The binder in this example covered a largely helical face of the bacterial sulfurtransferase TusA, together with an adjoining loop. The loop and the helix after it presented a run of hydrophobic side chains, bordered by polar and charged ones.

Target sequence: MTTPIAEHQTLDTSDTLCPLPVIAAKQATDKLARGQVLKVIATDPGSKADIPSWARSAGHTLLKWEVQGKKFVFWVQKG

The starting design was a minibinder of 82 residues in four helices: SPEDYENSLQGNVRRTKRLMIRAFEKVAKNGGKVDIDAIVRMFKRELGLEYEEGYIILRRSLRRHFKKYSARELVKMFEKAQ

Computed backbone of the complex, before any changes:
């Protein structure tokens, strides 16, 4: 049984190439309040390393990530 | 306004994409010689980011790209990407 995560905002970076997904994700979280959750959708495989690394260094929490078809989906809680 | 916010966000992404293309074009013009530090310095000057992890990720992205593709291929790829 999985518990759905209630995101505050969804950011779709599909079909962009690295490092653009991280640039967009940082800008989106800059507009969020602490504790709010950003859902990031990406298709560039580099995002599997880049999104977690960015979230950690920015003081955010990666709650969960998973593969959905050809997409990588990340839930990042702003710290 | 929400419209101004969305335009600013997409503008920064679009600006970053253009800088990536410009960097790849310069490498192609320079016989394919890659100087990642020079590219990162250009990004620091043009974008003014005060975010060290962003530059670490930029360096990593550039290394991955140039490991797989020529500069001319990268120009075409980024021009076609969203």

Binder helix 1 lay along the target from Pro19 to Lys31, helix 3 reached from the target's Trp54 and Asp50 to its Cys18, and helix 4 met its Leu17. Each mutant was made from, and compared with, the best design so far, called the reference. All structures and binding effects here were computed, and would need experiments to confirm them.

## Mutant 1: Y5W

Tyr5, in binder helix 1, rested against the target's Lys31. Under Y5W, predicted affinity went down. The tryptophan found no lasting partner, and the binder's Asn12 and Tyr51 lost their contacts with the target's Gln27 and Trp54, respectively. Such distant losses suggested that the binder had shifted.

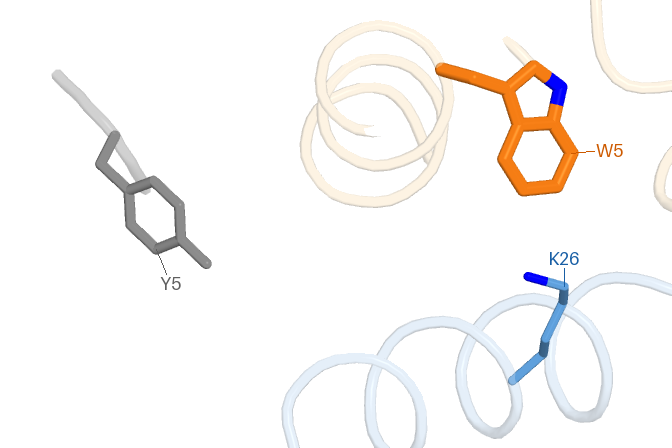
Y5W near target Lys26, with the old binder laid onto the new pose, the old side chain in gray, the new in orange and the target in blue. Throughout, dashed lines are the polar contacts of just the one model drawn; the text follows the consensus of the predictions, so the two can differ.

## Mutant 2: K17V

Lys17, also in binder helix 1, only grazed the target's Leu20. With K17V, the binder was predicted to rank far below the reference, and had no reliable placement on the target. So faint a contact did not explain the loss, although valine's β-branch may have unsettled the helix.

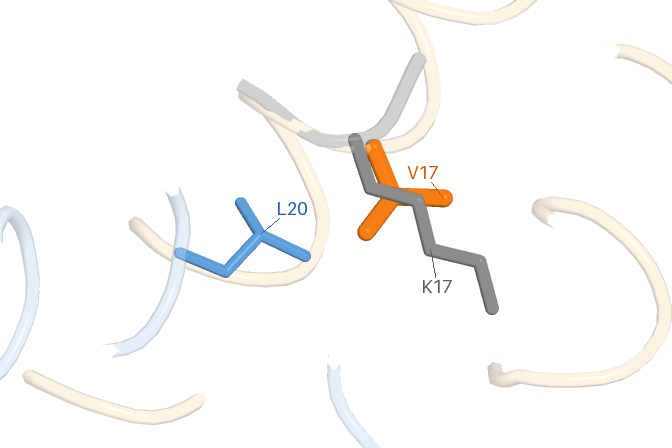
K17V beside target Leu20.

## Mutant 3: I57M

Ile57, in binder helix 3, nestled among the target's Val22, Asp50 and Trp54. Once I57M was swapped in, the design ended up a much weaker predicted binder, with no well-defined complex. Methionine is also hydrophobic, so the site probably depended on isoleucine's compact, less flexible shape.

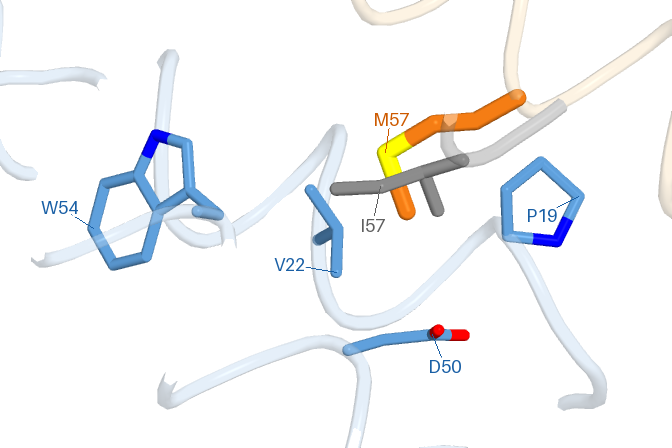
I57M among target Pro19, Val22, Asp50 and Trp54.

## Mutant 4: Y55D

Tyr55, in binder helix 3, had no persistent contact with the target. After Y55D, the complex was expected to form about as readily, and the reference was kept. The aspartate likewise stayed out of the interface. The binder's Tyr51 lost its hydrogen bond and packing with the target's Trp54, which suggested that this pairing was dispensable.

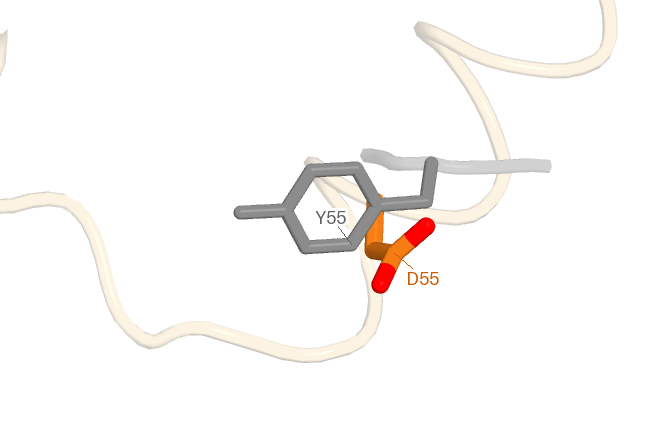
Y55D, with no target residue near enough to draw.

## Mutant 5: F78V

Phe78, in binder helix 4, lay against Leu17 of the target loop. Under F78V, computed affinity fell steeply, and no dependable bound structure emerged. Valine was probably too short to replace the ring's cover over the leucine.

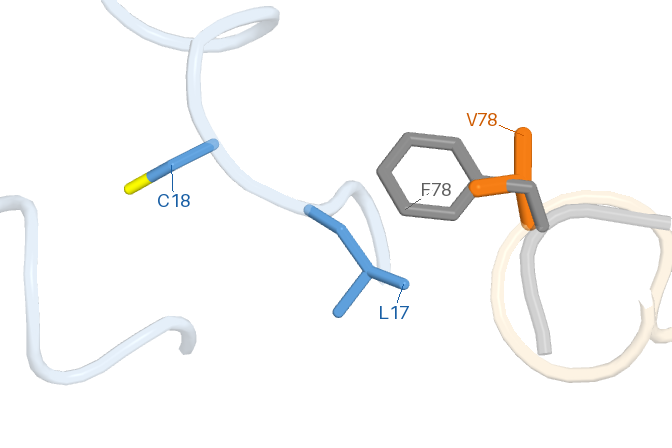
F78V near target Leu17 and Cys18, with the mutant laid onto the earlier design's pose.

## Mutant 6: L58W/H65F

In binder helix 3, Leu58 touched the target's Pro19, and His65 hydrogen-bonded to the backbone of its Cys18. With L58W/H65F, the design ranked far below the reference in predicted binding, and its position on the target was uncertain. Phenylalanine could not supply that hydrogen bond, and tryptophan may have crowded the proline; either could have been responsible.

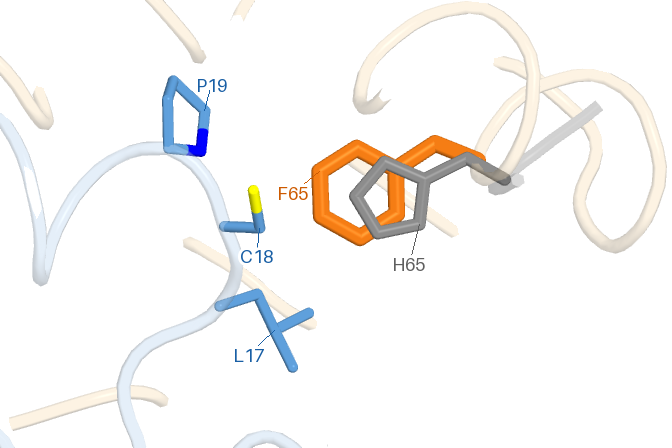
H65F beside target Leu17, Cys18 and Pro19.

## Mutant 7: E53D/H65F

The binder's Glu53, in helix 3, hydrogen-bonded to the target's Ser53 and touched its Ser57, while the binder's His65 held the backbone of target Cys18. Swapping in E53D/H65F gave a much weaker predicted binder, again without a reliable placement. The recurrence cast suspicion on H65F, but that swap was never tested alone, and the shorter aspartate may also have lost reach.

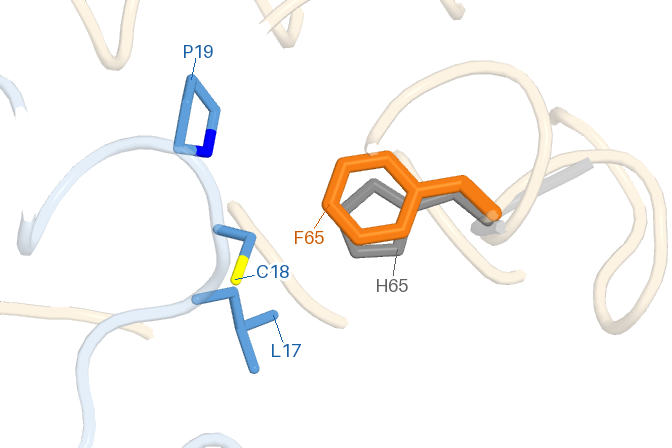
H65F near target Leu17, Cys18 and Pro19, with the mutant laid onto the earlier design's pose.

## Mutant 8: Y51H/F78W

Tyr51, in binder helix 3, touched the target's Lys26 and Trp54 and hydrogen-bonded to the latter; the binder's Phe78 covered target Leu17. After Y51H/F78W, the complex was expected to form less readily. The histidine kept only the Lys26 contact, while the new tryptophan spread across the target from Leu17 to Leu20. Broader contact evidently did not ensure a better fit, though the cost could not be assigned to either swap.

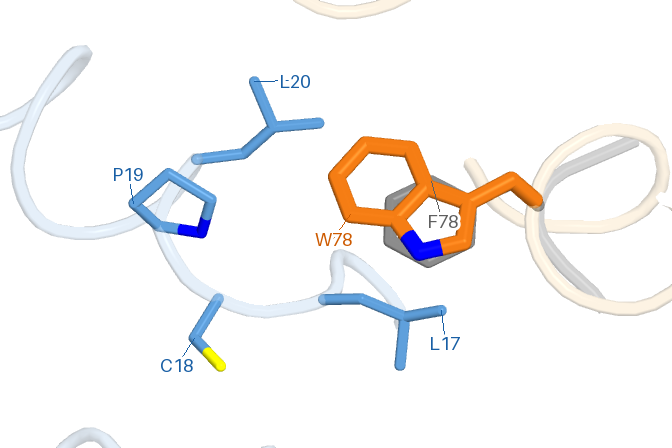
F78W against target Leu17, Cys18, Pro19 and Leu20.

## Mutant 9: S61M

Ser61, in binder helix 3, sat against the target's Cys18 and Pro19. Under S61M, modelled affinity dropped. Methionine touched the same residues, and the binder's Leu49 gained a contact with the target's Ile23. With no contact lost, a plausible cause was crowding where the helix approached the target loop.

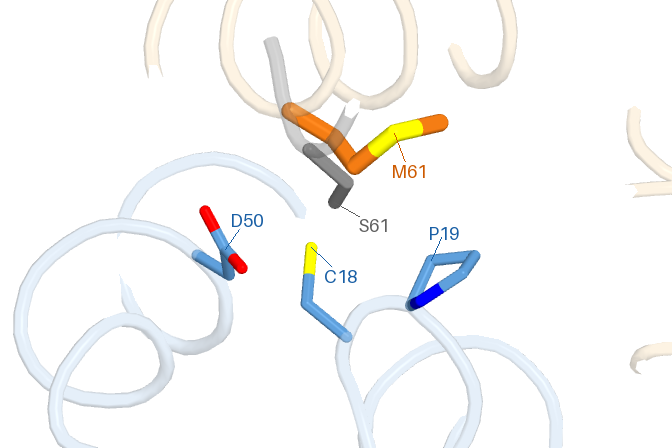
S61M near target Cys18, Pro19 and Asp50.

## Mutant 10: Y5E/A81Y

The binder's Tyr5 leaned on target Lys31, and its Ala81, in the C-terminal tail, on target Leu17. With Y5E/A81Y, the binder was predicted to rank below the reference. The glutamate still touched Lys31 but formed no salt bridge. The new tyrosine kept Leu17 and added the target's Asp15, against which the binder's Gln82 stopped packing. The bulky ring may have displaced its neighbour, although neither swap was isolated.

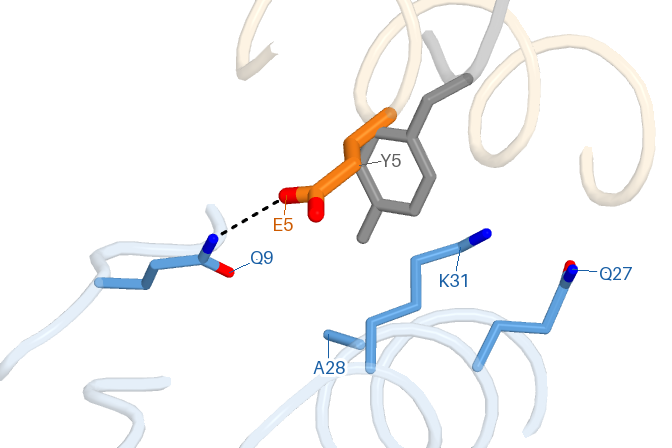
Y5E near target Gln9, Gln27, Ala28 and Lys31.

## Mutant 11: L9D

Leu9, in binder helix 1, contacted the target's Gln27. With L9D swapped in, the design ended up a weaker binder by prediction. The aspartate touched the target's Ala28 and formed a salt bridge with its Lys31. The binder's Gln10 gained a hydrogen bond to the backbone of target Asp12, and its Phe43 reached target Ile23, but its Ala81 left target Leu17. An exposed salt bridge probably paid too little for the loss of a hydrophobic, helix-favoring residue.

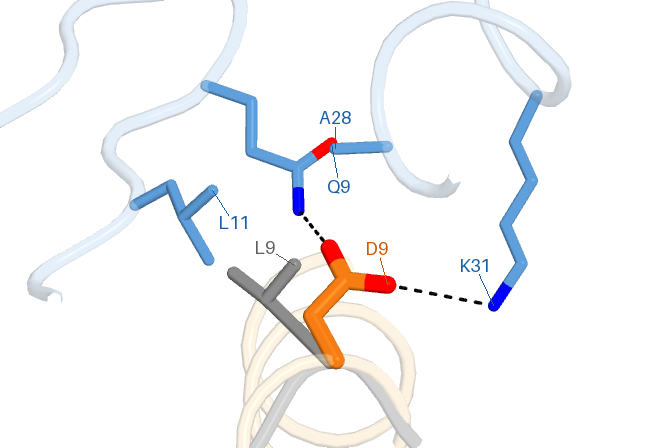
L9D near target Gln9, Leu11, Ala28 and Lys31, with the old binder laid onto the new pose.

## Mutant 12: L58G

The binder's Leu58 pressed on the target's Pro19. After L58G, the complex was expected to form far less readily, and no convincing arrangement was found. Glycine removes the side chain and loosens helices, so both the contact and the fold may have suffered.

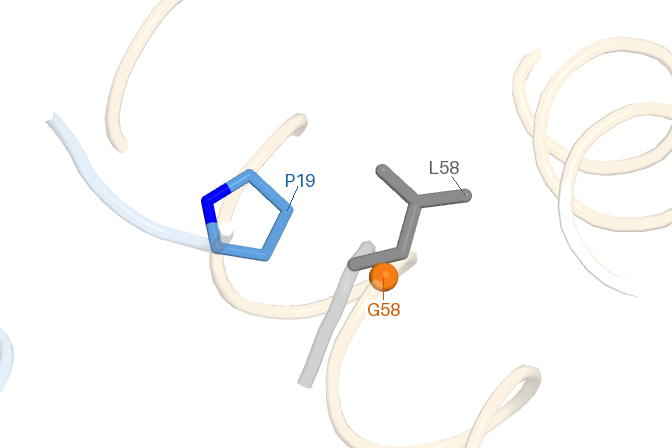
L58G beside target Pro19.

## Mutant 13: M77I/F78T

Met77 and Phe78, in binder helix 4, both touched the target's Leu17. Under M77I/F78T, predicted affinity fell sharply, leaving the bound structure uncertain. As with F78V, losing the ring may have been enough, and adjacent β-branched residues could also have strained the helix.

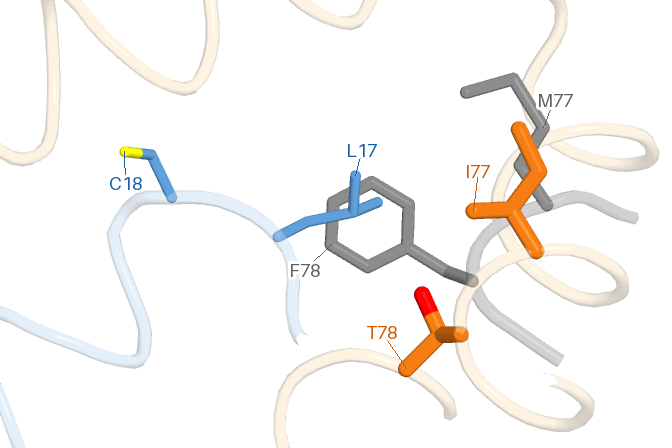
M77I/F78T near target Leu17 and Cys18.

## Mutant 14: S61A

The binder's Ser61 faced the target's Cys18 and Pro19 without hydrogen-bonding to either. With S61A, the binder was predicted to rank above the reference, and it became the new reference. Alanine kept the same partners. It probably helped by favoring the helix and removing a hydroxyl from a nonpolar site, without the bulk that methionine had brought.

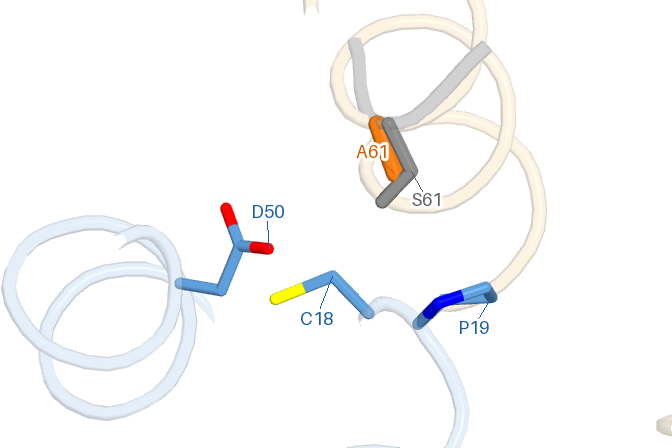
S61A near target Cys18, Pro19 and Asp50.

## Mutant 15: L9P

In the reference, now carrying S61A, the binder's Leu9 touched the target's Gln27 and Ala28. Swapping in L9P produced a much weaker predicted binder. Proline kept only Ala28; the binder's Leu58 lost target Pro19, while its His65 gained packing against target Cys18. Lacking a backbone amide hydrogen, proline probably distorted helix 1. Aspartate, a less severe helix breaker, had cost less here.

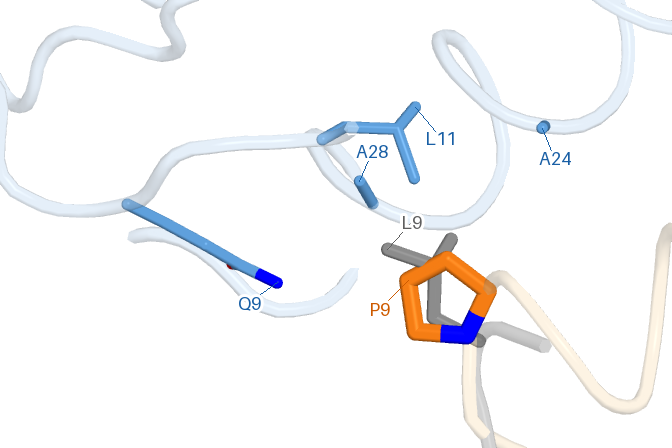
L9P near target Gln9, Leu11, Ala24 and Ala28, with the old binder laid onto the new pose.

## Mutant 16: V13L/R60N

Val13, in binder helix 1, touched the target's Leu20 and Ala24. Arg60, in binder helix 3, had paired with target Asp50 at the start but now hydrogen-bonded to target Ser53. After V13L/R60N, the complex was expected to form far more readily, and both swaps joined S61A in the reference.

The leucine kept valine's partners, and the asparagine only brushed Asp50. The binder's Thr16 and Phe43 closed on target Ile23, and its Leu9 moved from target Gln27 to Leu11. The binder's Lys17 and Glu53 left target Leu20 and Ser57, respectively. Leucine, longer and better suited to a helix than valine, may have reseated helix 1, but the credit could not be divided between the swaps.

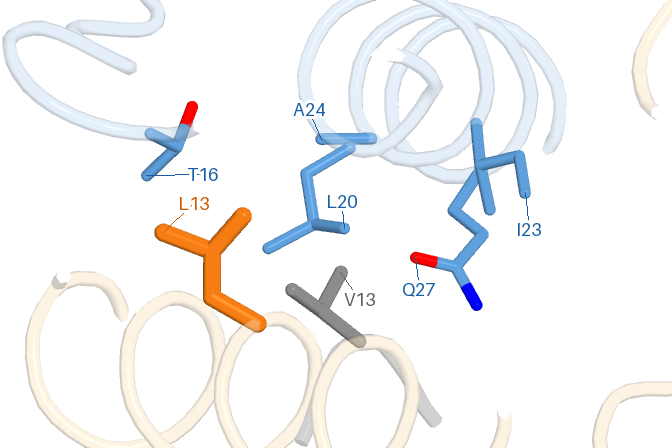
V13L among target Thr16, Leu20, Ile23, Ala24 and Gln27.

## Mutant 17: N60V/F78W

The binder's Asn60 skimmed target Asp50, and its Phe78 still covered target Leu17. Under N60V/F78W, computed affinity went far down. The valine made no lasting contact, and the tryptophan touched the target's Leu17, Cys18 and Leu20. The binder's Thr16 lost target Ile23, and its Glu53 lost a hydrogen bond to target Trp54. The larger ring may have nudged the binder aside, or valine may have weakened helix 3.

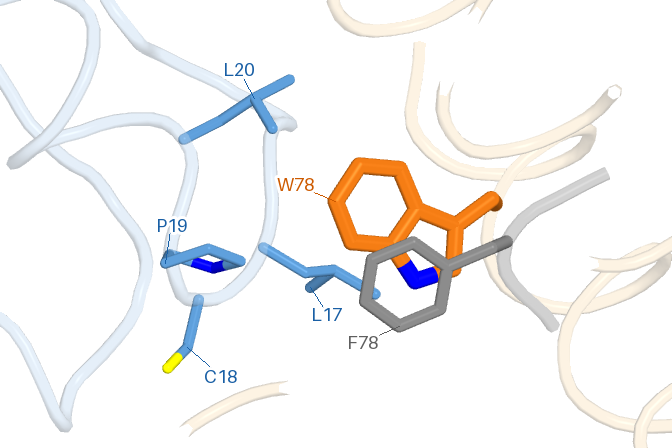
F78W beside target Leu17, Cys18, Pro19 and Leu20.

## Mutant 18: Y5D/R64F

The binder's Tyr5 now rested on target Gln9, while its Arg64, in helix 3, touched target Gly46 and formed a salt bridge with target Asp50. With Y5D/R64F, the binder was predicted to rank below the reference. The new aspartate had no steady partner, and the phenylalanine lay against the target's Cys18 and Gly46. The binder's Glu53 gained a salt bridge with target Lys26, while its His65 stopped packing against Cys18. Losing either the charge partner for Asp50 or the tyrosine's packing could have explained the decline.

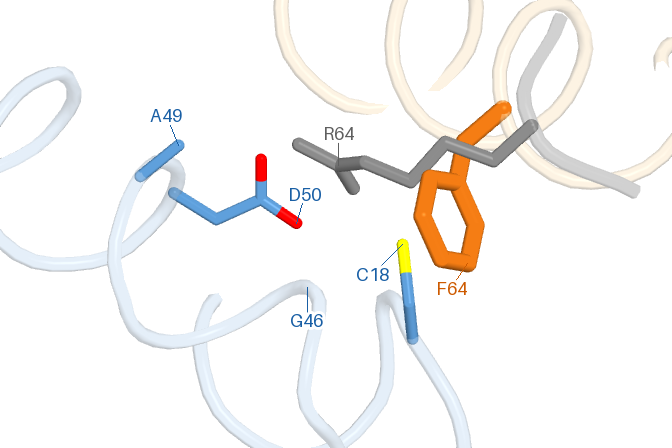
R64F near target Cys18, Gly46, Ala49 and Asp50.

## The final design

The best design was mutant 16, which carried V13L/R60N/S61A and was predicted to bind far better than the start, with a confidently modelled interface.

Final sequence: SPEDYENSLQGNLRRTKRLMIRAFEKVAKNGGKVDIDAIVRMFKRELGLEYEEGYIILRNALRRHFKKYSARELVKMFEKAQ

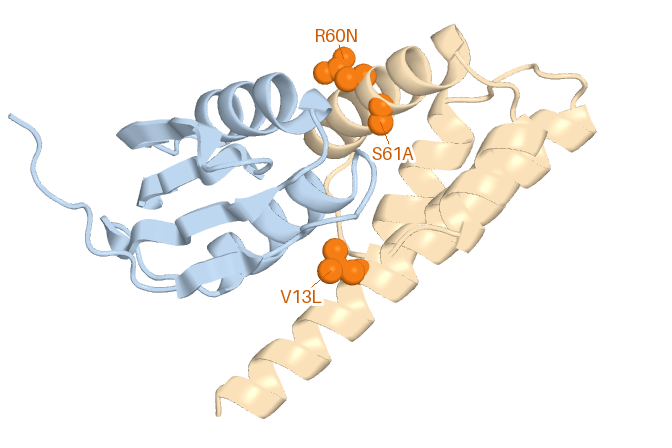
The final complex, with the target in pale blue, the binder in pale orange and the V13L/R60N/S61A side chains as orange spheres.

The predictions favored a close hydrophobic fit around the target's Leu17 to Ala24. That meant the binder's Phe78 over target Leu17, a small Ala61 against target Cys18 and Pro19, and a branched Ile57 on target Pro19, Val22 and Ile23. The binder's Leu13, over target Leu20 and Ala24, was favored together with a polar Asn60. Leucine also remained preferred at binder positions 9 and 58, although the latter had no steady target contact in the final complex. Around this core, the binder's His65 hydrogen-bonded to the backbone of target Cys18, its Arg64 paired with target Asp50, and its Glu53 hydrogen-bonded to target Trp54; the case for keeping these rested on double mutants.

The predictions disfavored bulk at binder position 61, methionine at 57, small side chains at 78, and glycine, proline, aspartate or valine in the helical sites where they were tried alone next to the target. No mutant that replaced the binder's Tyr5 or put tryptophan at its position 78 matched its reference. On this surface, predicted binding appeared to depend more on well-fitted side chains in intact helices than on added contacts.